A phenylalanine near the target's C-terminus lay among aliphatic side chains on a face of β-strands, with charged residues around the rim. The target was an NADH:ubiquinone oxidoreductase intermediate-associated protein 30 domain-containing protein from Rhodobacterales.

Target sequence: MTDSLQFGADAQVNHTLAVLREQKVDIAISDGASLVPGTLLSVDREGDISGRCTSGEGALLRLDYTVQKRPRWLALHLSLGGVNLRGSTLLGVVCKSRASEASTFRVCLRSSTPSGFIDAFLPKDVVSFAKDSTHIDLLRLDGNPDVPGQADWRDLILFFQPTPASFEIRDLRVFIV

Starting minibinder, 78 residues: GRRRVAQKFKAHALELHREMPLSRAEIRGLVNQLMRLALEGARDSLRRAGRLSPERMEEAARILRNVAREIYEEVARS

A model of the two together, with the target as the first chain:
């Protein structure tokens, strides 16, 4: 049970990431699968992907998959809850990663709206190489029309390539100021 | 105001470094990105309020440089 970790808008998601590392999850990649509470894999069901998603002390998240039929998306959703971002200035993402062949993914802040949702993409691709690399990216929140100040729910979404890949996210940290 | 936001950023950057150690080059990159975004935000806010001036932008830049120096000093001590 999560205690009152609401001191900052990023406390819940960073707690979820800490739990993910501790649980040592190993599951098949499938649409709707949850690694730990606050996480959700989303896969276009019209595609056909085979692979595993794992976590542990060596890597926060490792993805190994092949693609038999290309899906339109493959993504990991990390819940932020309905955190109030009025008065917040920016959201930052720091990701340490490694991949045997160059691989990329994008990061997006999705917020609910009365008509559905709106996405704010962080401006850079996360690029993973055969050497350890660190990605740092910032999204401006104040004055951003794609980030409502209040929302019933929000997700941080990692959009992976819908092509075969083997890579690991060694560590991921989110901060909101 | 702007000093308050800058101090909150400093606190978050130092906490991040403790929990996910970053190299000095990585810290410089993070701070540089933040300074650029913070200055853009300051310019927009001053423009909206009708108070944009070179003097006010210089003050904003000075505040951010001071916070950046504090971050670098704290990281160097760790």
């Amino acid at each position: 049970m999560t205690d009152s970790l609401q001191f900052g808008a990023d406390a819940q998601v960073n707690h979820t990431l800490a739990v993910l590392r501790e649980q040592k999850v190993d599951i098949a990649i499938s649409d709707g699968a949850s690694l730990v509470p606050g996480t959700l894999l989303s896969v276009d069901r019209e595609g056909d992907i085979s692979g595993r998603c794992t976590s542990g002390e060596g890597a926060l998240l490792r993805l190994d998959y092949t693609v038999q039929k290309r899906p339109r998306w493959l993504a990991l959703h990390l819940s932020l809850g309905g955190v109030n971002l009025r008065g917040s200035t920016l959201l930052g993402v720091v990701c340490k990663s490694r991949a045997s062949e160059a691989s990329t993914f994008r990061v997006c802040l999705r917020s609910s709206t009365p008509s559905g949702f709106i996405d704010a993409f962080l401006p850079k691709d996360v690029v993973s190489f055969a050497k350890d690399s660190t990605h740092i990216d910032l999204l401006r929140l104040d004055g951003n029309p794609d980030v409502p100040g209040q929302a019933d729910w929000r997700d941080l979404i990692l959009f992976f390539q819908p092509t075969p890949a083997s890579f690991e996210i060694r560590d991921l940290r989110v901060f909101i100021v | 105001g702007r000093r308050r936001v800058a101090q909150k950023f400093k606190a978050h950057a130092l906490e991040l470094h403790r929990e996910m150690p970053l190299s000095r080059a990585e810290i410089r990159g993070l701070v540089n990105q933040l300074m650029r975004l913070a200055l853009e935000g300051a310019r927009d806010s001053l423009r909206r309020a009708g108070r944009l001036s070179p003097e006010r932008m210089e003050e904003a830049a000075r505040i951010l440089r001071n916070v950046a120096r504090e971050i670098y000093e704290e990281v160097a001590r760790s």

Every verdict on binding here came from a prediction, as did every structure; nothing was measured.

The binder met the target with two helices and their connecting loop. Helix 1 lay against target F175 and R173, the loop against V94 and K96, and helix 2 along I136, L138 and R140. Each round started from the baseline, the best design so far.

Round 1 made V5L in helix 1, where valine rested on target T89. The predicted effect was to leave binding about as it was, and valine stayed. Leucine only grazed target T89 and V177, while binder F9 reached target L90, apparently an even exchange.

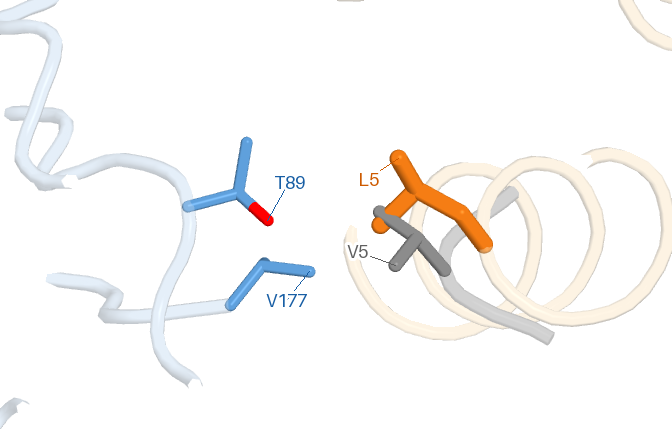
Binder V5L beside target T89 and V177, with the old side chain gray, the new one orange and target residues blue. The close-ups each come from a single predicted structure, whose polar contacts are dashed; a bond that most other predictions lack is treated as absent in the text.

Round 2 combined H12F and L34F. The histidine had touched target F175 and V177, and the leucine, in helix 2, target L90. With both substitutions present, the modelled hold tightened greatly, and this became the baseline. F12 lay across target V94, R173, V174 and F175, F34 stayed on L90, and binder K8 gained a hydrogen bond to the target's I176 backbone. Fuller cover of the hydrophobic face probably helped, though neither substitution could be credited alone.

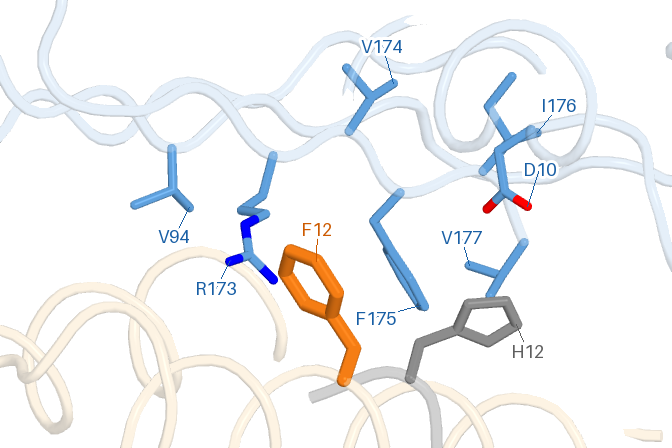
Binder H12F with target V94, R173, F175 and their neighbours.

Round 3 paired R4Q with Q33E. The arginine had formed a salt bridge with target D3; the glutamine had hydrogen-bonded to target K124 and touched I136 and L138. Predicted binding held, and neither was kept. Q4 had no stable partner, while E33 bridged to K124 and still touched L138. Exposed salt bridges compete with water, which may explain why trading them mattered little.

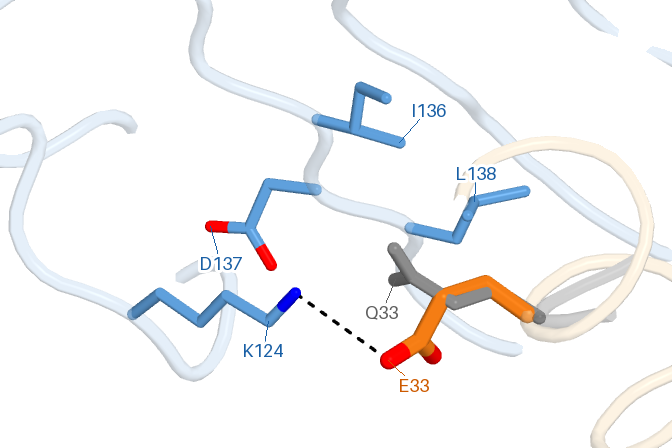
Binder Q33E with target K124, I136, D137 and L138.

Round 4 brought E19D and L30E, replacing a glutamate paired with target R173 and a leucine seated on target I136. Their computed effect was to weaken binding severely, and both were dropped. The binder could no longer be placed reliably, leaving no contacts to read. A carboxylate against hydrophobic I136 was a plausible cause, although the shorter aspartate might also have struggled to reach R173.

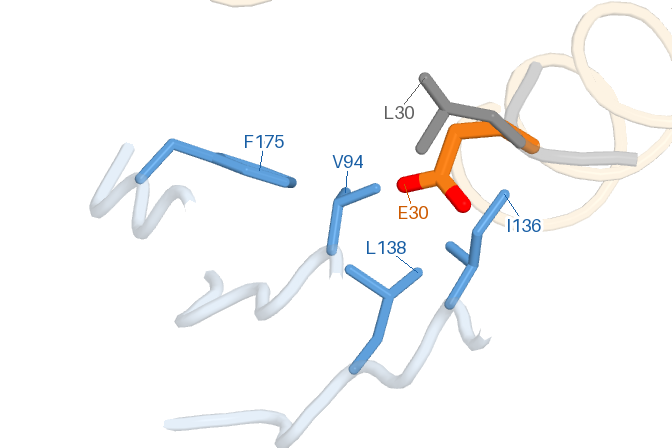
Binder L30E with target V94, I136, L138 and F175.

Round 5 tried V5Y and F9W, whose predecessors then touched target V177 and F175, respectively. With this pair, the predicted grip loosened sharply, and the baseline stood. Y5 contacted target T89 and V177, but W9 found no lasting contact, and binder Q33 lost its hydrogen bond to target K124. The larger rings may have disturbed how the helices sat.

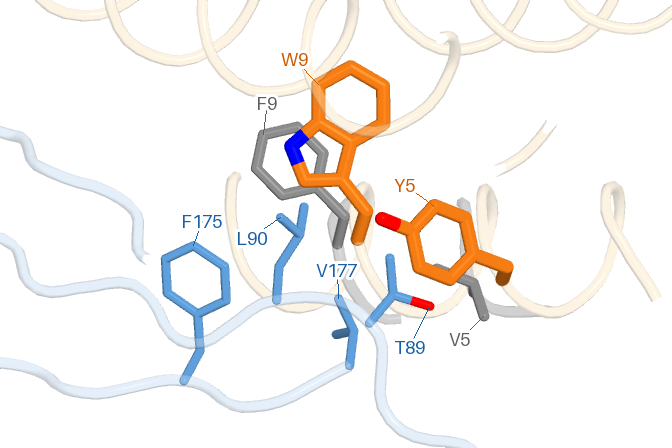
Binder V5Y and F9W with target T89, L90, F175 and V177.

Round 6 joined R4Q to R48N. Binder R4 had paired with target D3, while R48 only brushed target D142. Modelled binding was essentially unchanged, so both arginines stayed. Neither amide engaged the target consistently, suggesting that these positions were peripheral.

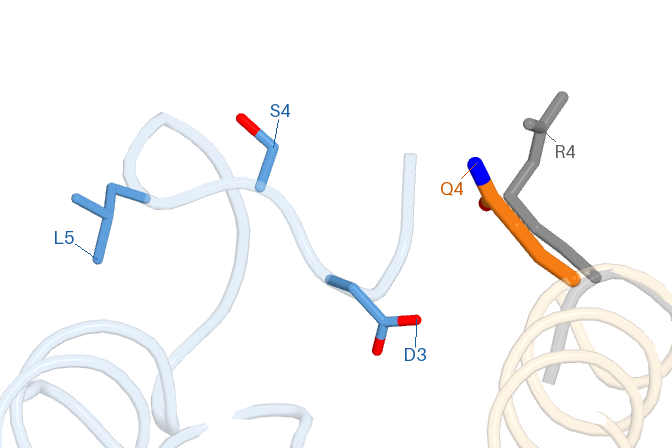
Binder R4Q with target D3, S4 and L5.

Round 7 introduced L16V and E26L. The leucine had leaned on target V94 and R173, and the glutamate had hydrogen-bonded to target T134. What the pair did to predicted binding was weaken it, and neither was retained. V16 kept the same partners, and L26 touched T134 and I136 without the hydrogen bond. Binder P21 also lost its backbone hydrogen bond to target K96, so the cost may have lain in polar contacts around the loop.

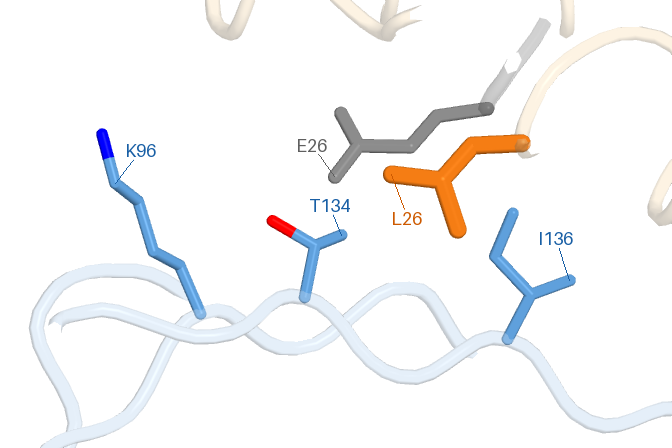
Binder E26L with target K96, T134 and I136.

Round 8 took R4Q alone, again replacing the partner of target D3. With glutamine there, the hold was predicted to stay about the same, and the baseline was unchanged. Q4 made no persistent contact, and binder M20 slipped off target L172. The salt bridge therefore looked dispensable.

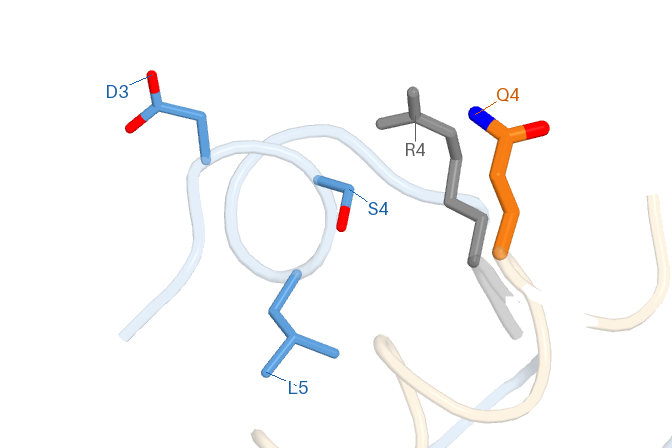
Binder R4Q near target D3, S4 and L5.

Round 9 made L22K in the loop, where leucine only skimmed target V94, K96 and T134. Computed binding worsened greatly, and leucine stayed. No reliable bound arrangement emerged, and such light contacts did not explain so large a loss. Perhaps leucine supported the loop's shape in a way a charged side chain could not.

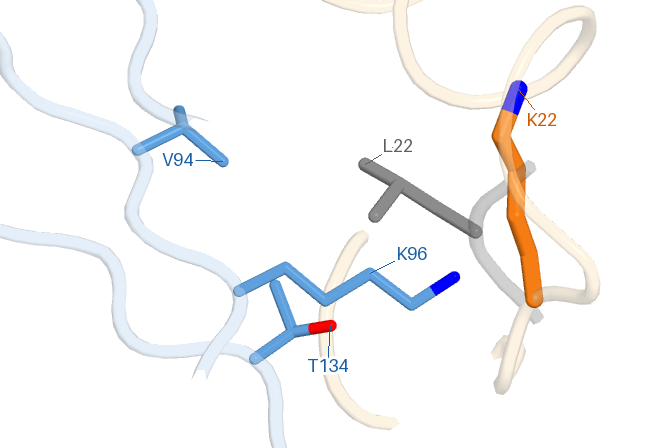
Binder L22K with target V94, K96 and T134.

Round 10 tried R48S, shortening the side chain that grazed target D142. The expected effect on binding was negligible, and it was not adopted. Serine had no regular partner, and binder K8 lost its hydrogen bond to the target's I176 backbone, apparently at little cost.

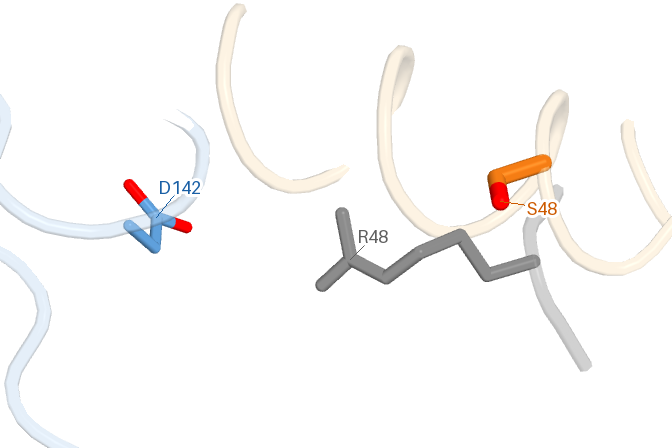
Binder R48S with target D142.

Round 11 made M20H in the loop, where methionine nestled among target V94, K96, D171, L172 and R173. With histidine present, the modelled hold loosened drastically, so methionine remained. H20 hydrogen-bonded to D171 and R173 but packed against D171 alone, and binder K8 and P21 lost their hydrogen bonds to the target. A rigid polar ring probably could not replace a flexible nonpolar chain fitted against valine and the aliphatic stems of lysine and arginine.

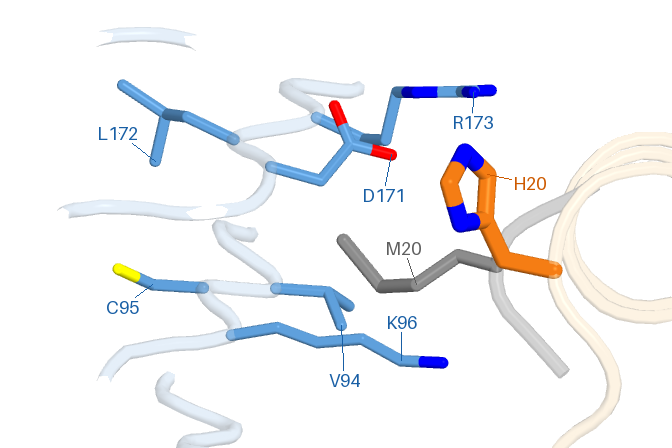
Binder M20H with target V94, C95, K96, D171, L172 and R173.

Round 12 placed G41V in helix 2, where glycine scarcely reached target R140. Predicted binding improved, and valine entered the baseline. It contacted target T89, R140 and D142, likely filling an empty space and perhaps steadying the helix. The gain came despite binder R48 approaching the like-charged R140.

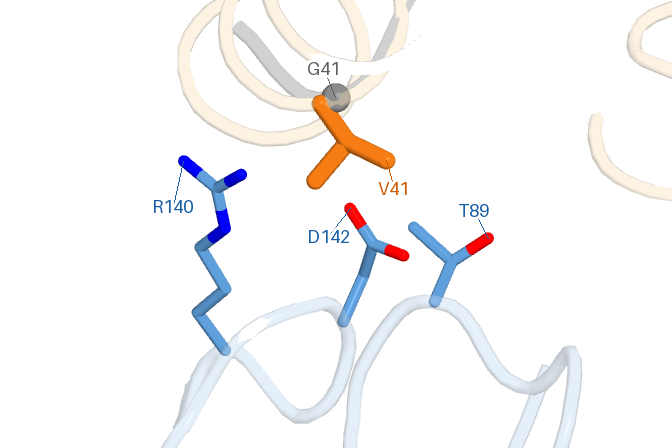
Binder G41V with target T89, R140 and D142.

Round 13 combined L22E and D44S. The leucine had lightly touched target V94, K96 and T134, and the aspartate had paired with target R140. Their effect on modelled binding was to weaken it greatly, and both were discarded. E22 formed a salt bridge with K96, but S44 merely brushed R140 and D142, and binder L16 and M20 lost part of their packing. As with lysine, a charge at position 22 may have unsettled the loop, though losing the R140 bridge could also have contributed.

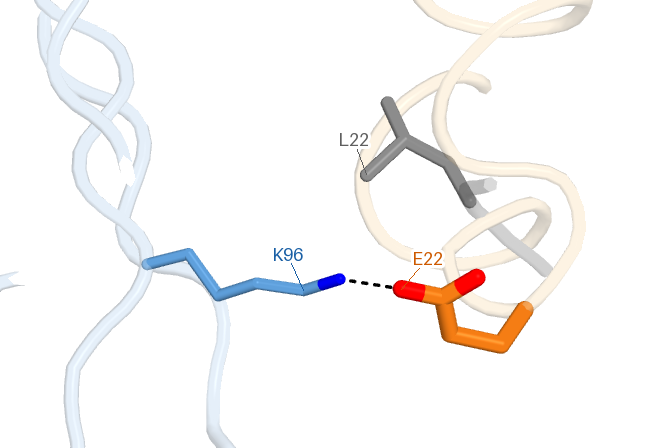
Binder L22E with target K96, the old binder superimposed on the new pose.

Round 14 paired the reversion F12H with G29E. The phenylalanine by then rested on target F175, while the glycine had no consistent contact. With both in place, the predicted hold tightened, and both were carried forward. H12 kept F175 and hydrogen-bonded to the target's I176 backbone; E29 formed a salt bridge with target K124 and lay against I136. Binder Q33 switched its hydrogen bond from K124 to the I136 backbone. Either substitution might have supplied the gain, but phenylalanine at position 12 was evidently not required.

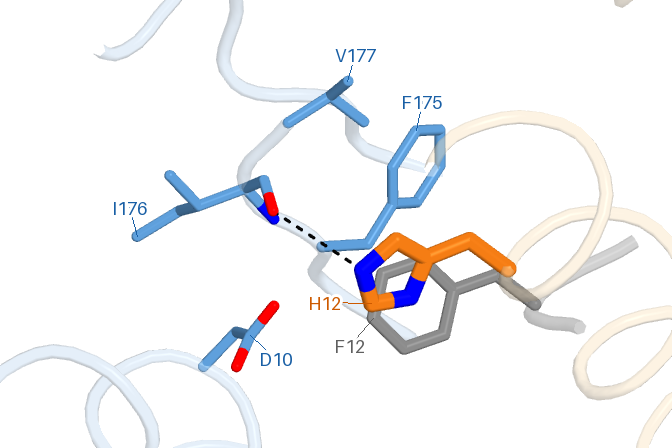
Binder F12H with target D10, F175, I176 and V177.

Round 15 made F34Y, adding a hydroxyl to the ring on target L90. Computed binding held level, and phenylalanine stayed. Tyrosine also covered L90, suggesting that the hydroxyl was tolerated but added little. Binder E26 gained a salt bridge with target K96, while binder V5 left target T89.

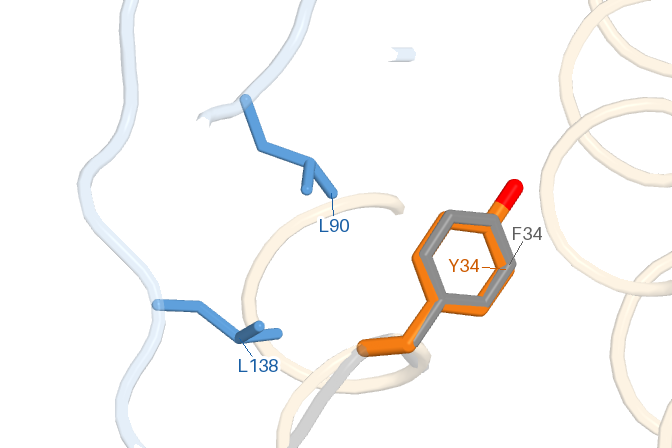
Binder F34Y with target L90 and L138.

The best design came from round 14. It differed from the start by G29E, L34F and G41V, and was predicted to bind far better, with a confidently modelled interface.

Final sequence: GRRRVAQKFKAHALELHREMPLSRAEIRELVNQFMRLALEVARDSLRRAGRLSPERMEEAARILRNVAREIYEEVARS

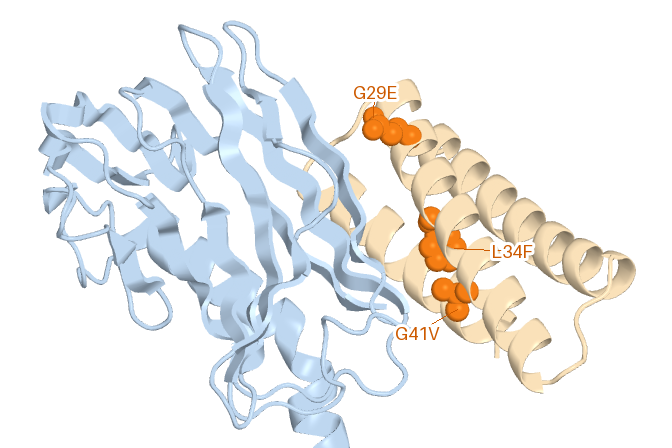
The whole final complex, with the target pale blue, the binder pale orange and the side chains changed by G29E, L34F and G41V as orange spheres.

The predictions favored a nonpolar centre: binder F9 on target F175, L16 and flexible M20 on V94, L30 on I136, and L37 and an aromatic residue 34 on L90. Valine at binder position 41, against target R140, gave the only gain traceable to a single substitution. Around that centre they favored complementary polar groups, with binder E19 facing target R173, E26 facing T134, E29 facing K124, and E40 and D44 facing R140, although none was tested alone. Binder position 12 accommodated histidine or phenylalanine, and positions 4 and 48 tolerated neutral polar residues.

They disfavored histidine at binder position 20 and charge at 22, even where new polar contacts formed. On the less certain evidence of paired substitutions, they also argued against bulky rings at 5 and 9, shorter side chains at 16 and 19, an acid at 30, and removing the acids at 26 and 44.